Designing a minibinder against bacterial thymidylate kinase

The target is a bacterial thymidylate kinase, the enzyme that phosphorylates dTMP to dTDP. The site combines a helical surface of nonpolar and charged side chains with loops near both ends of the chain.

Target sequence: MRGYRVGGWRSLRTRRCDGNQAVAGKDSFRVSLPAANIPWLTDLSGKFVVVEGPDGSGKSTQAARLVAMLREAGLEVVEVREPGGTPLGERLRAVLLDPETGEIDVRTEMLLYMASRAELVASRIRPALERGACVVADRFVSSTLAYQGAAGGLDQTAIRDAARAACGEVTPDLVAIFDVDESTAAGRMGLLRDRMEARGSAYHAAVRRGYHEQAELEPETHVLIDAARSLDHVFADFLGVLGARFGSPGVQSNSSPRNVEAK

The binder is a 76-residue protein with three helices, which starts as: SDLTDEEREAAHQAALQFLAALVKPFAKEGSDEETVADVIADWVDKYFGDLTDDQKEQVYDAIMEEFRRHRREAEQ

Modelled complex:
């Protein structure tokens, strides 16, 4: 038997490691590898991509891999992170993430994140998008909805209204949510955590549910990626999501059906 | 969706381009071959599900040879 029933050819992959490969004398099918490039990567010019998830999800590694690939393909890429990314934002980051800041009202937290975000949009994100750069952000509005909203109890409508004020018409083209449970995320993190990640397991479960709710409500822009898998599996899945969202026709469709019938 | 033979071939070529490009960063970063093999096998099943098992194996073998080639180049 060539391994178990489902995906029998994969048991041959395992046996190939020991050199026992099938050799076909007649062949009606041949593989010819095309140039090793991803032509739709250049379609990310002028696009705003956000990576989301708890610390320990590997999201920053995945973003760094994407950025390197896009730059190799010739795109200008502007990387930003939140809170921060501007002189004002870095000072706000220091206040927001320092455990010694202590407890602050969740509305105050949200407004401080929005202040950092407004400055980042005005001075970095909007100008980059206008010149055709790709923007890759490590966290954006989805973080505030998950942390201050779902987990913190703040009204989601209030957060979305504040985001509209802070960002104007600048909204992400894709939010990739690197989904992982708290225990896996904690196992990947170092000894020290920021103020948001140091909270209890119930808080982190609520954050995760908040991300899931966003993907459910807006599935065309908010996509969950299983981040419990190896970093290489996760990166392949991440690129697959990008290809489906931004790529030209081929193995994919847009978030809306092509309307050949819908004329 | 019902694809013509030409559309199906174009989809296969796009998927081959994707996989061939995907293994380059894996090789440069020293990814474990067994993990890469699992990733490629998953994607062959996903994007070449219409192929026979022998054909899927040929796709897999071609992509894994491309990975090994990049790995040799990264090691100089």

All structures and binding outcomes here are computational estimates, and none has been measured. Each round makes substitutions in the parent, meaning the best design so far.

What does D42E do in round 1? The binder's D42, in helix 2, forms salt bridges with target R10 and R229. Predicted binding is much stronger, and D42E is carried forward. E42 keeps the bridge to R229, loses the one to R10 and sits near the like charge of target D237. The longer side chain may meet R229 at a better angle, but the contacts alone do not explain so large a gain.

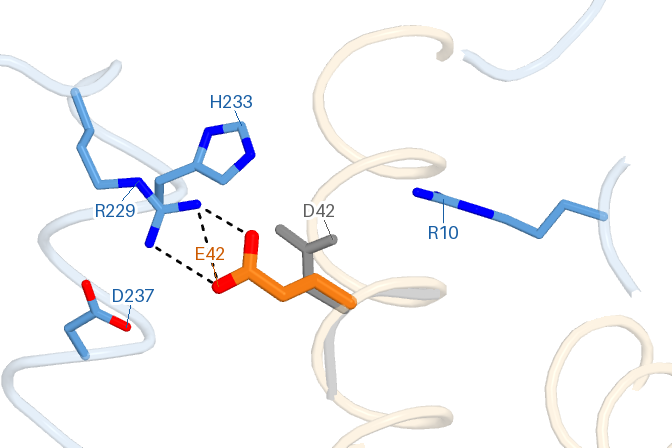
D42E beside target R10, R229, H233 and D237, with the old side chain gray, the new one orange and target residues blue. Throughout, dashed lines are the polar contacts of just the one model drawn; the description keeps to bonds found in a majority of the models.

How do W43K and E66V fare in round 2? Binder W43, in helix 2, lies against target A236, D237 and G240, while E66, in helix 3, rests on target L33. Computed binding goes down, so the parent stays. K43 keeps A236 and forms a salt bridge with D237 but loses G240, and V66 hardly reaches L33. Reduced packing at either position may outweigh the new charge pair.

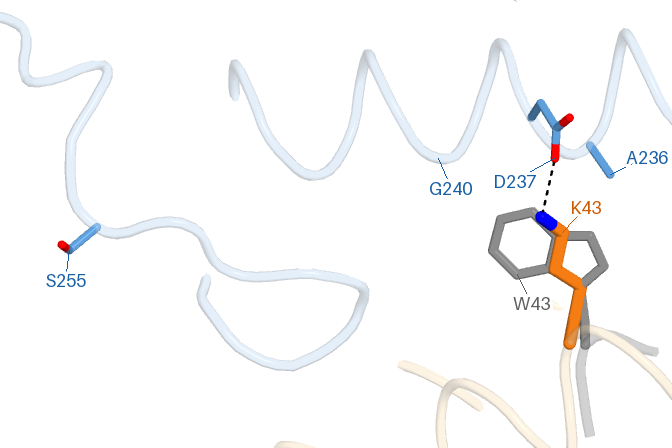
W43K with target A236, D237, G240 and S255.

What follows from Q17S and W43D in round 3? Binder Q17, in helix 1, contacts target P34 and P39, and W43 covers the patch around target A236. Predicted binding is weaker, and both are dropped. S17 hydrogen-bonds to the target backbone at A35 and N37, while D43 only grazes A236. Both smaller residues give up packing, and an acid may be unwelcome near target D237, but their effects cannot be separated.

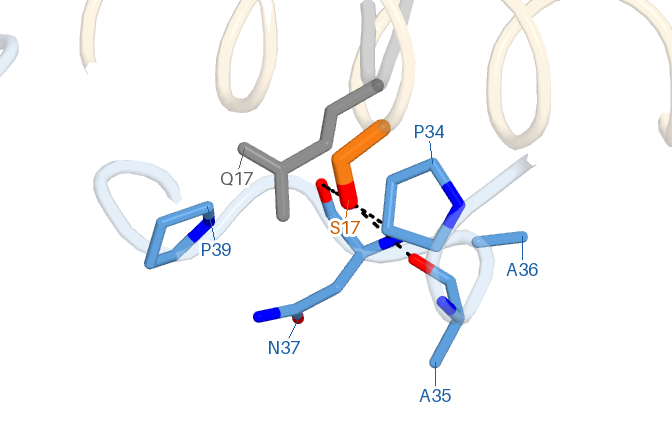
Q17S with target P34, A35, A36, N37 and P39.

What happens when round 4 combines V44I and K56N? Binder V44, in helix 2, and K56, in helix 3, both lean on target W9. Computed binding falls sharply, and the parent is retained. Both new residues still touch W9, but the binder repositions and its D38 loses a salt bridge to target R10. The fit around the indole ring may depend on side-chain shape, which mere contact does not guarantee.

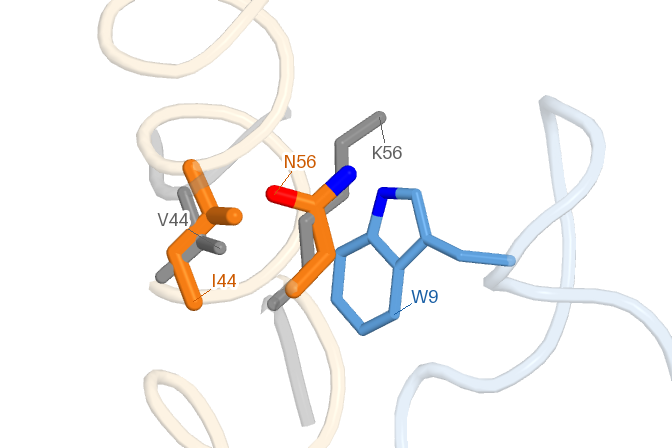
K56N and V44I around target W9.

Where do A37V and K56R lead in round 5? Binder A37, in helix 2, has no consistent target partner, whereas K56 lies against target W9. The pair weakens predicted binding and is discarded. Neither V37 nor R56 holds a lasting contact. Arginine preserves the charge but not the packing against W9, a plausible cost, although V37 may contribute.

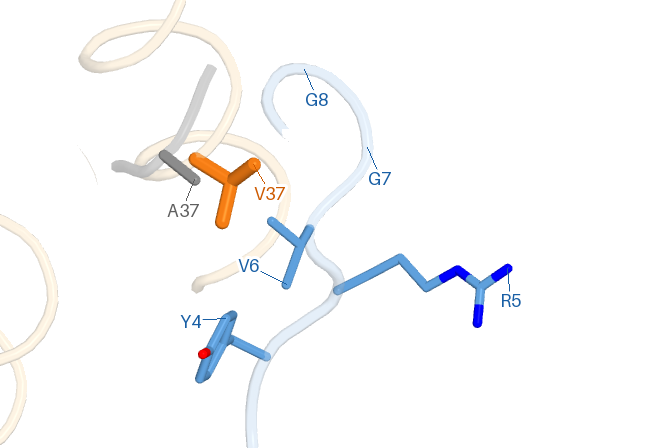
A37V with the target stretch from Y4 to G8.

What comes of A21F and W43N in round 6? Binder A21, in helix 1, touches target N37 and I38, and W43 spans target A236, D237 and G240. Computed binding is about the same, so the parent stands. F21 adds target A36, L41 and M69 to its neighbors, while N43 merely brushes A236. A gain at one position may cancel a loss at the other.

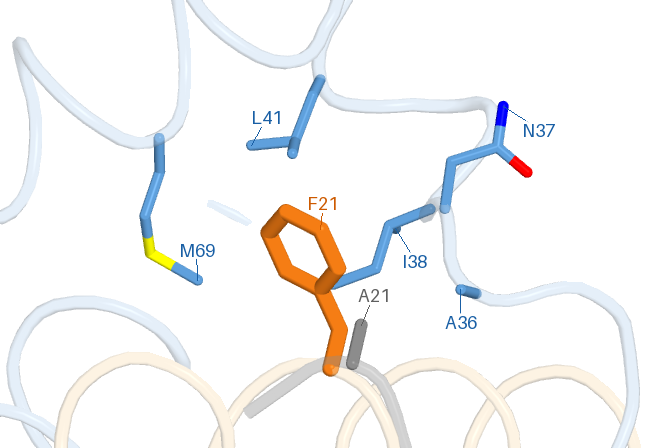
A21F among target A36, N37, I38, L41 and M69.

What if round 7 makes A21L and W43Q instead? Again, binder A21 starts against target N37 and I38, and W43 against the target's A236 patch. Predicted binding is stronger, and both substitutions enter the parent. L21 nestles against target I38, L41 and M69, and Q43 keeps contact with A236. Binder L22, P25 and Y47 also gain target L239, F235 and S253, respectively, though Q17 loses target P39. Leucine probably suits this hydrophobic cluster, but the credit belongs to the pair.

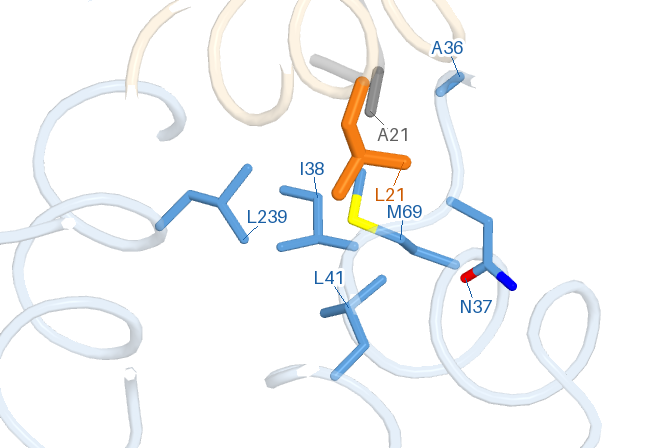
A21L among target A36, N37, I38, L41, M69 and L239.

How does Q13W play out in round 8? Binder Q13, in helix 1, makes only glancing contact with target S32 and P34. Computed binding drops steeply, and glutamine stays. W13 lies against P34, and binder F18 picks up target W40. These added contacts do not explain the loss, though the bulky ring may be hard to accommodate beside the loop.

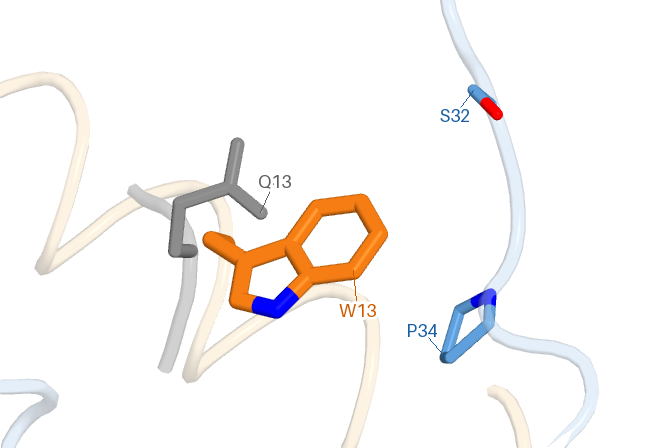
Q13W beside target S32 and P34.

What is the effect of V59L in round 9? Binder V59, in helix 3, lightly touches target F29 and V31. Predicted binding is weaker, leaving the parent in place. L59 sits more fully against V31, but binder A14, L22 and Y47 lose target V251, L239 and S253, respectively. The extra bulk may improve one contact while disturbing the wider fit.

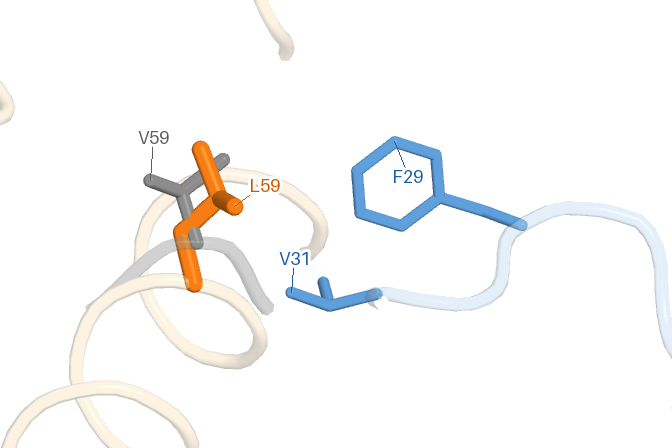
V59L beside target F29 and V31.

What do Q17S and Q43L bring in round 10? Binder Q17 rests on target P34, and Q43 on target A236. Computed binding goes down, and neither is kept. S17 only skims target P34, N37 and I38, and L43 scarcely meets A236. The binder moves and sheds the same contacts elsewhere as in round 9. Both pairs containing Q17S have lost ground, suggesting that serine is too short, although neither isolates it.

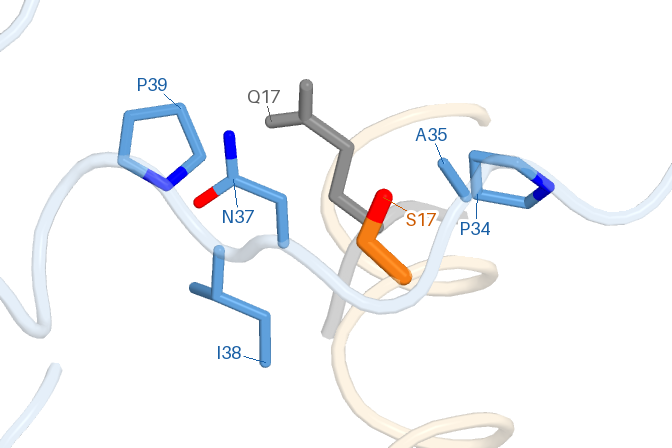
Q17S with target P34, A35, N37, I38 and P39.

How does the design respond to E29F and E33N in round 11? Binder E29, in helix 1, lies along target R65 and forms a salt bridge with it, while E33, in helix 2, has no regular partner. Predicted binding weakens, so both are set aside. F29 contacts target R65 and F235, binder T35 gains target D232, and N33 remains unengaged. The new packing may not repay the lost bridge, or E33N may carry a cost that the contacts do not reveal.

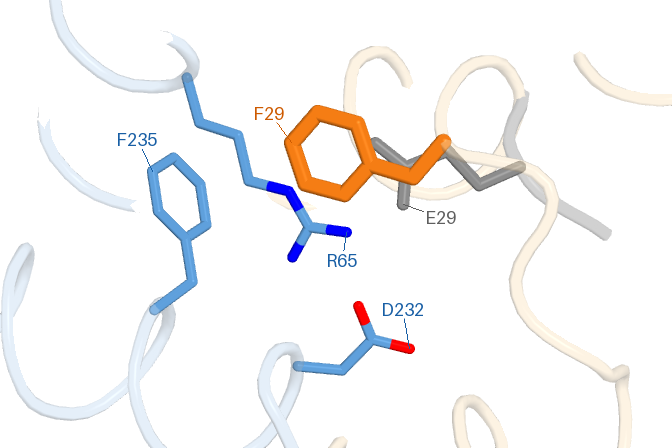
E29F with target R65, D232 and F235.

What about L22I and E34G in round 12? Binder L22, in helix 1, sits against target F235, A236 and L239, while E34, in helix 2, just brushes target R2. Computed binding declines, and the parent remains. I22 retains only L239, G34 has no stable contact, and binder D45 loses a salt bridge to target R10. Isoleucine's branch near the backbone may fit poorly, and glycine may loosen its helix.

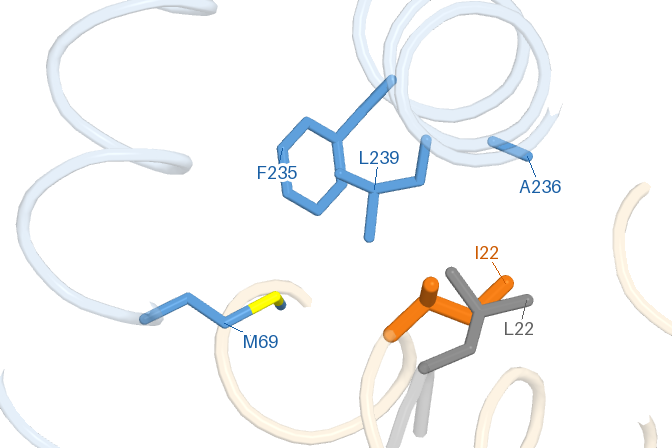
L22I with target M69, F235, A236 and L239.

What results from K24G and E29F in round 13? In helix 1, binder K24 forms a salt bridge with target E72, as E29 does with target R65. Predicted binding is essentially unchanged, and the pair is not adopted. Both bridges disappear, while F29 again meets target R65 and F235. The aromatic packing may compensate, or these bridges may matter little. Either reading cautions against blaming E29F alone for round 11.

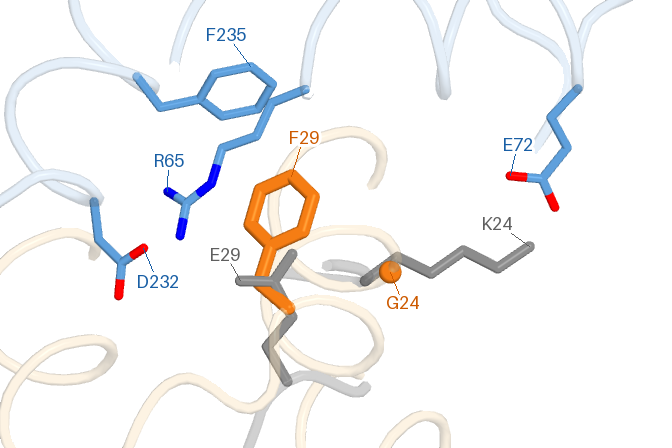
E29F and K24G with target R65, E72, D232 and F235.

How do P25F and E29I fare in round 14? Binder P25, in helix 1, touches target M69 and F235, and E29 pairs with target R65. Computed binding goes up, and both are carried forward. F25 spans R65, M69 and F235, while I29 only grazes target R65 and D232. The binder settles differently, with its F18, L22 and F26 losing target G240, L239 and F235, respectively. The ring may cover this surface better, and replacing proline may steady the helix, but neither substitution is tested alone.

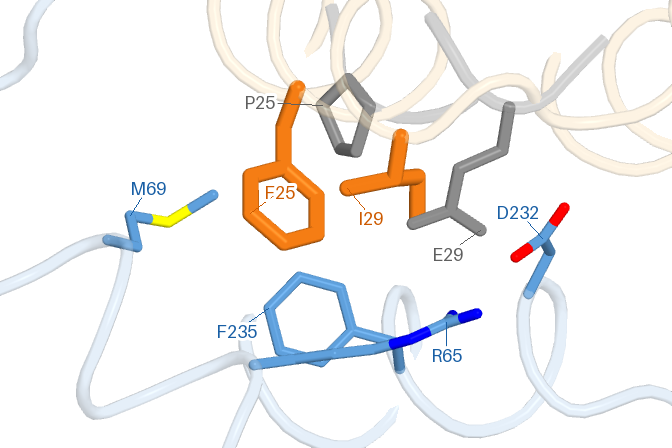
P25F and E29I with target R65, M69, D232 and F235.

What happens with L3I and E57D in round 15? Binder L3, in the opening loop, has no settled contact, and E57, in helix 3, leans on target W9. Computed binding stays roughly level, so the parent is kept. I3 remains unengaged, and D57 trades W9 for a faint touch of target Y4. The binder moves, and its losses include the contact between V44 and target W9. Some contacts around that ring therefore seem dispensable.

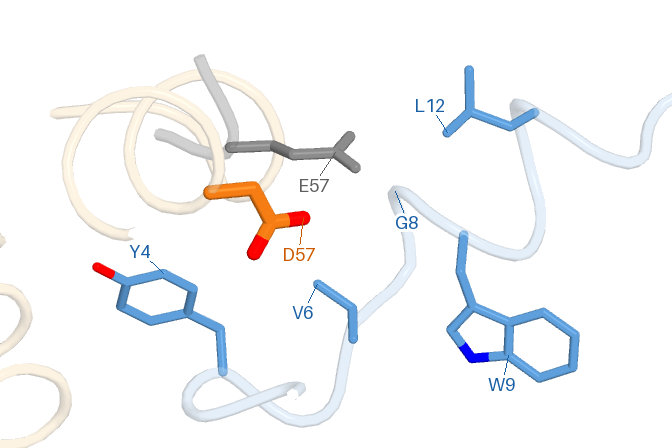
E57D with target Y4, V6, G8, W9 and L12.

What do L3Q and A11W do in round 16? Neither binder L3, in the loop, nor A11, in helix 1, reliably contacts the target in the parent. Predicted binding hardly changes, and neither is adopted. Q3 finds no partner, while W11 reaches target S253. Contact with a small polar residue in the target's tail probably offers little.

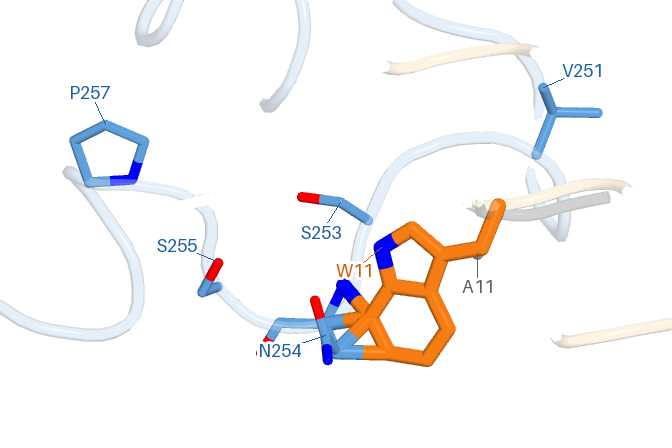
A11W with target V251, S253, N254, S255 and P257.

The best design overall comes from round 14 and carries A21L, P25F, E29I, D42E and W43Q. Its predicted binding is much stronger than the starting design's, and its interface is modelled with confidence.

Final sequence: SDLTDEEREAAHQAALQFLALLVKFFAKIGSDEETVADVIAEQVDKYFGDLTDDQKEQVYDAIMEEFRRHRREAEQ

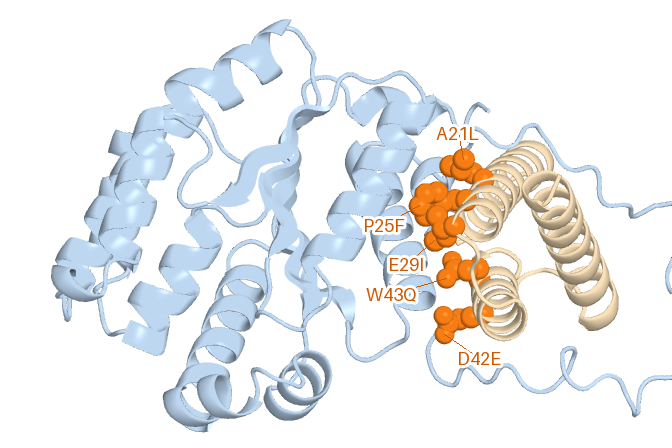
The final complex, with the target pale blue, the binder pale orange and side chains that differ from the start as orange spheres.

Against this target, the predictions favor a hydrophobic face on binder helix 1: leucine at 21 against target I38, L41 and M69, leucine at 22 against target F235 and A236, and phenylalanine at 25 across target R65, M69 and F235. This evidence comes from pairs, with L21 arriving alongside Q43, which touches target A236, and F25 alongside I29. The clearest single preference is for glutamate over aspartate at binder position 42, opposite target R229. The predictions also favor keeping binder Q17 against target P34, and binder V44 and K56 around target W9, whereas the salt bridges from binder positions 24 and 29 appear replaceable.

The predictions disfavor tryptophan at binder position 13 and leucine at 59, although each adds local contact. Less certainly, because these come in pairs, they argue against serine at 17, isoleucine at 22, glycine at 34, and lysine, aspartate or leucine at 43. Extra bulk appears most useful where it meets the nonpolar cluster around target M69.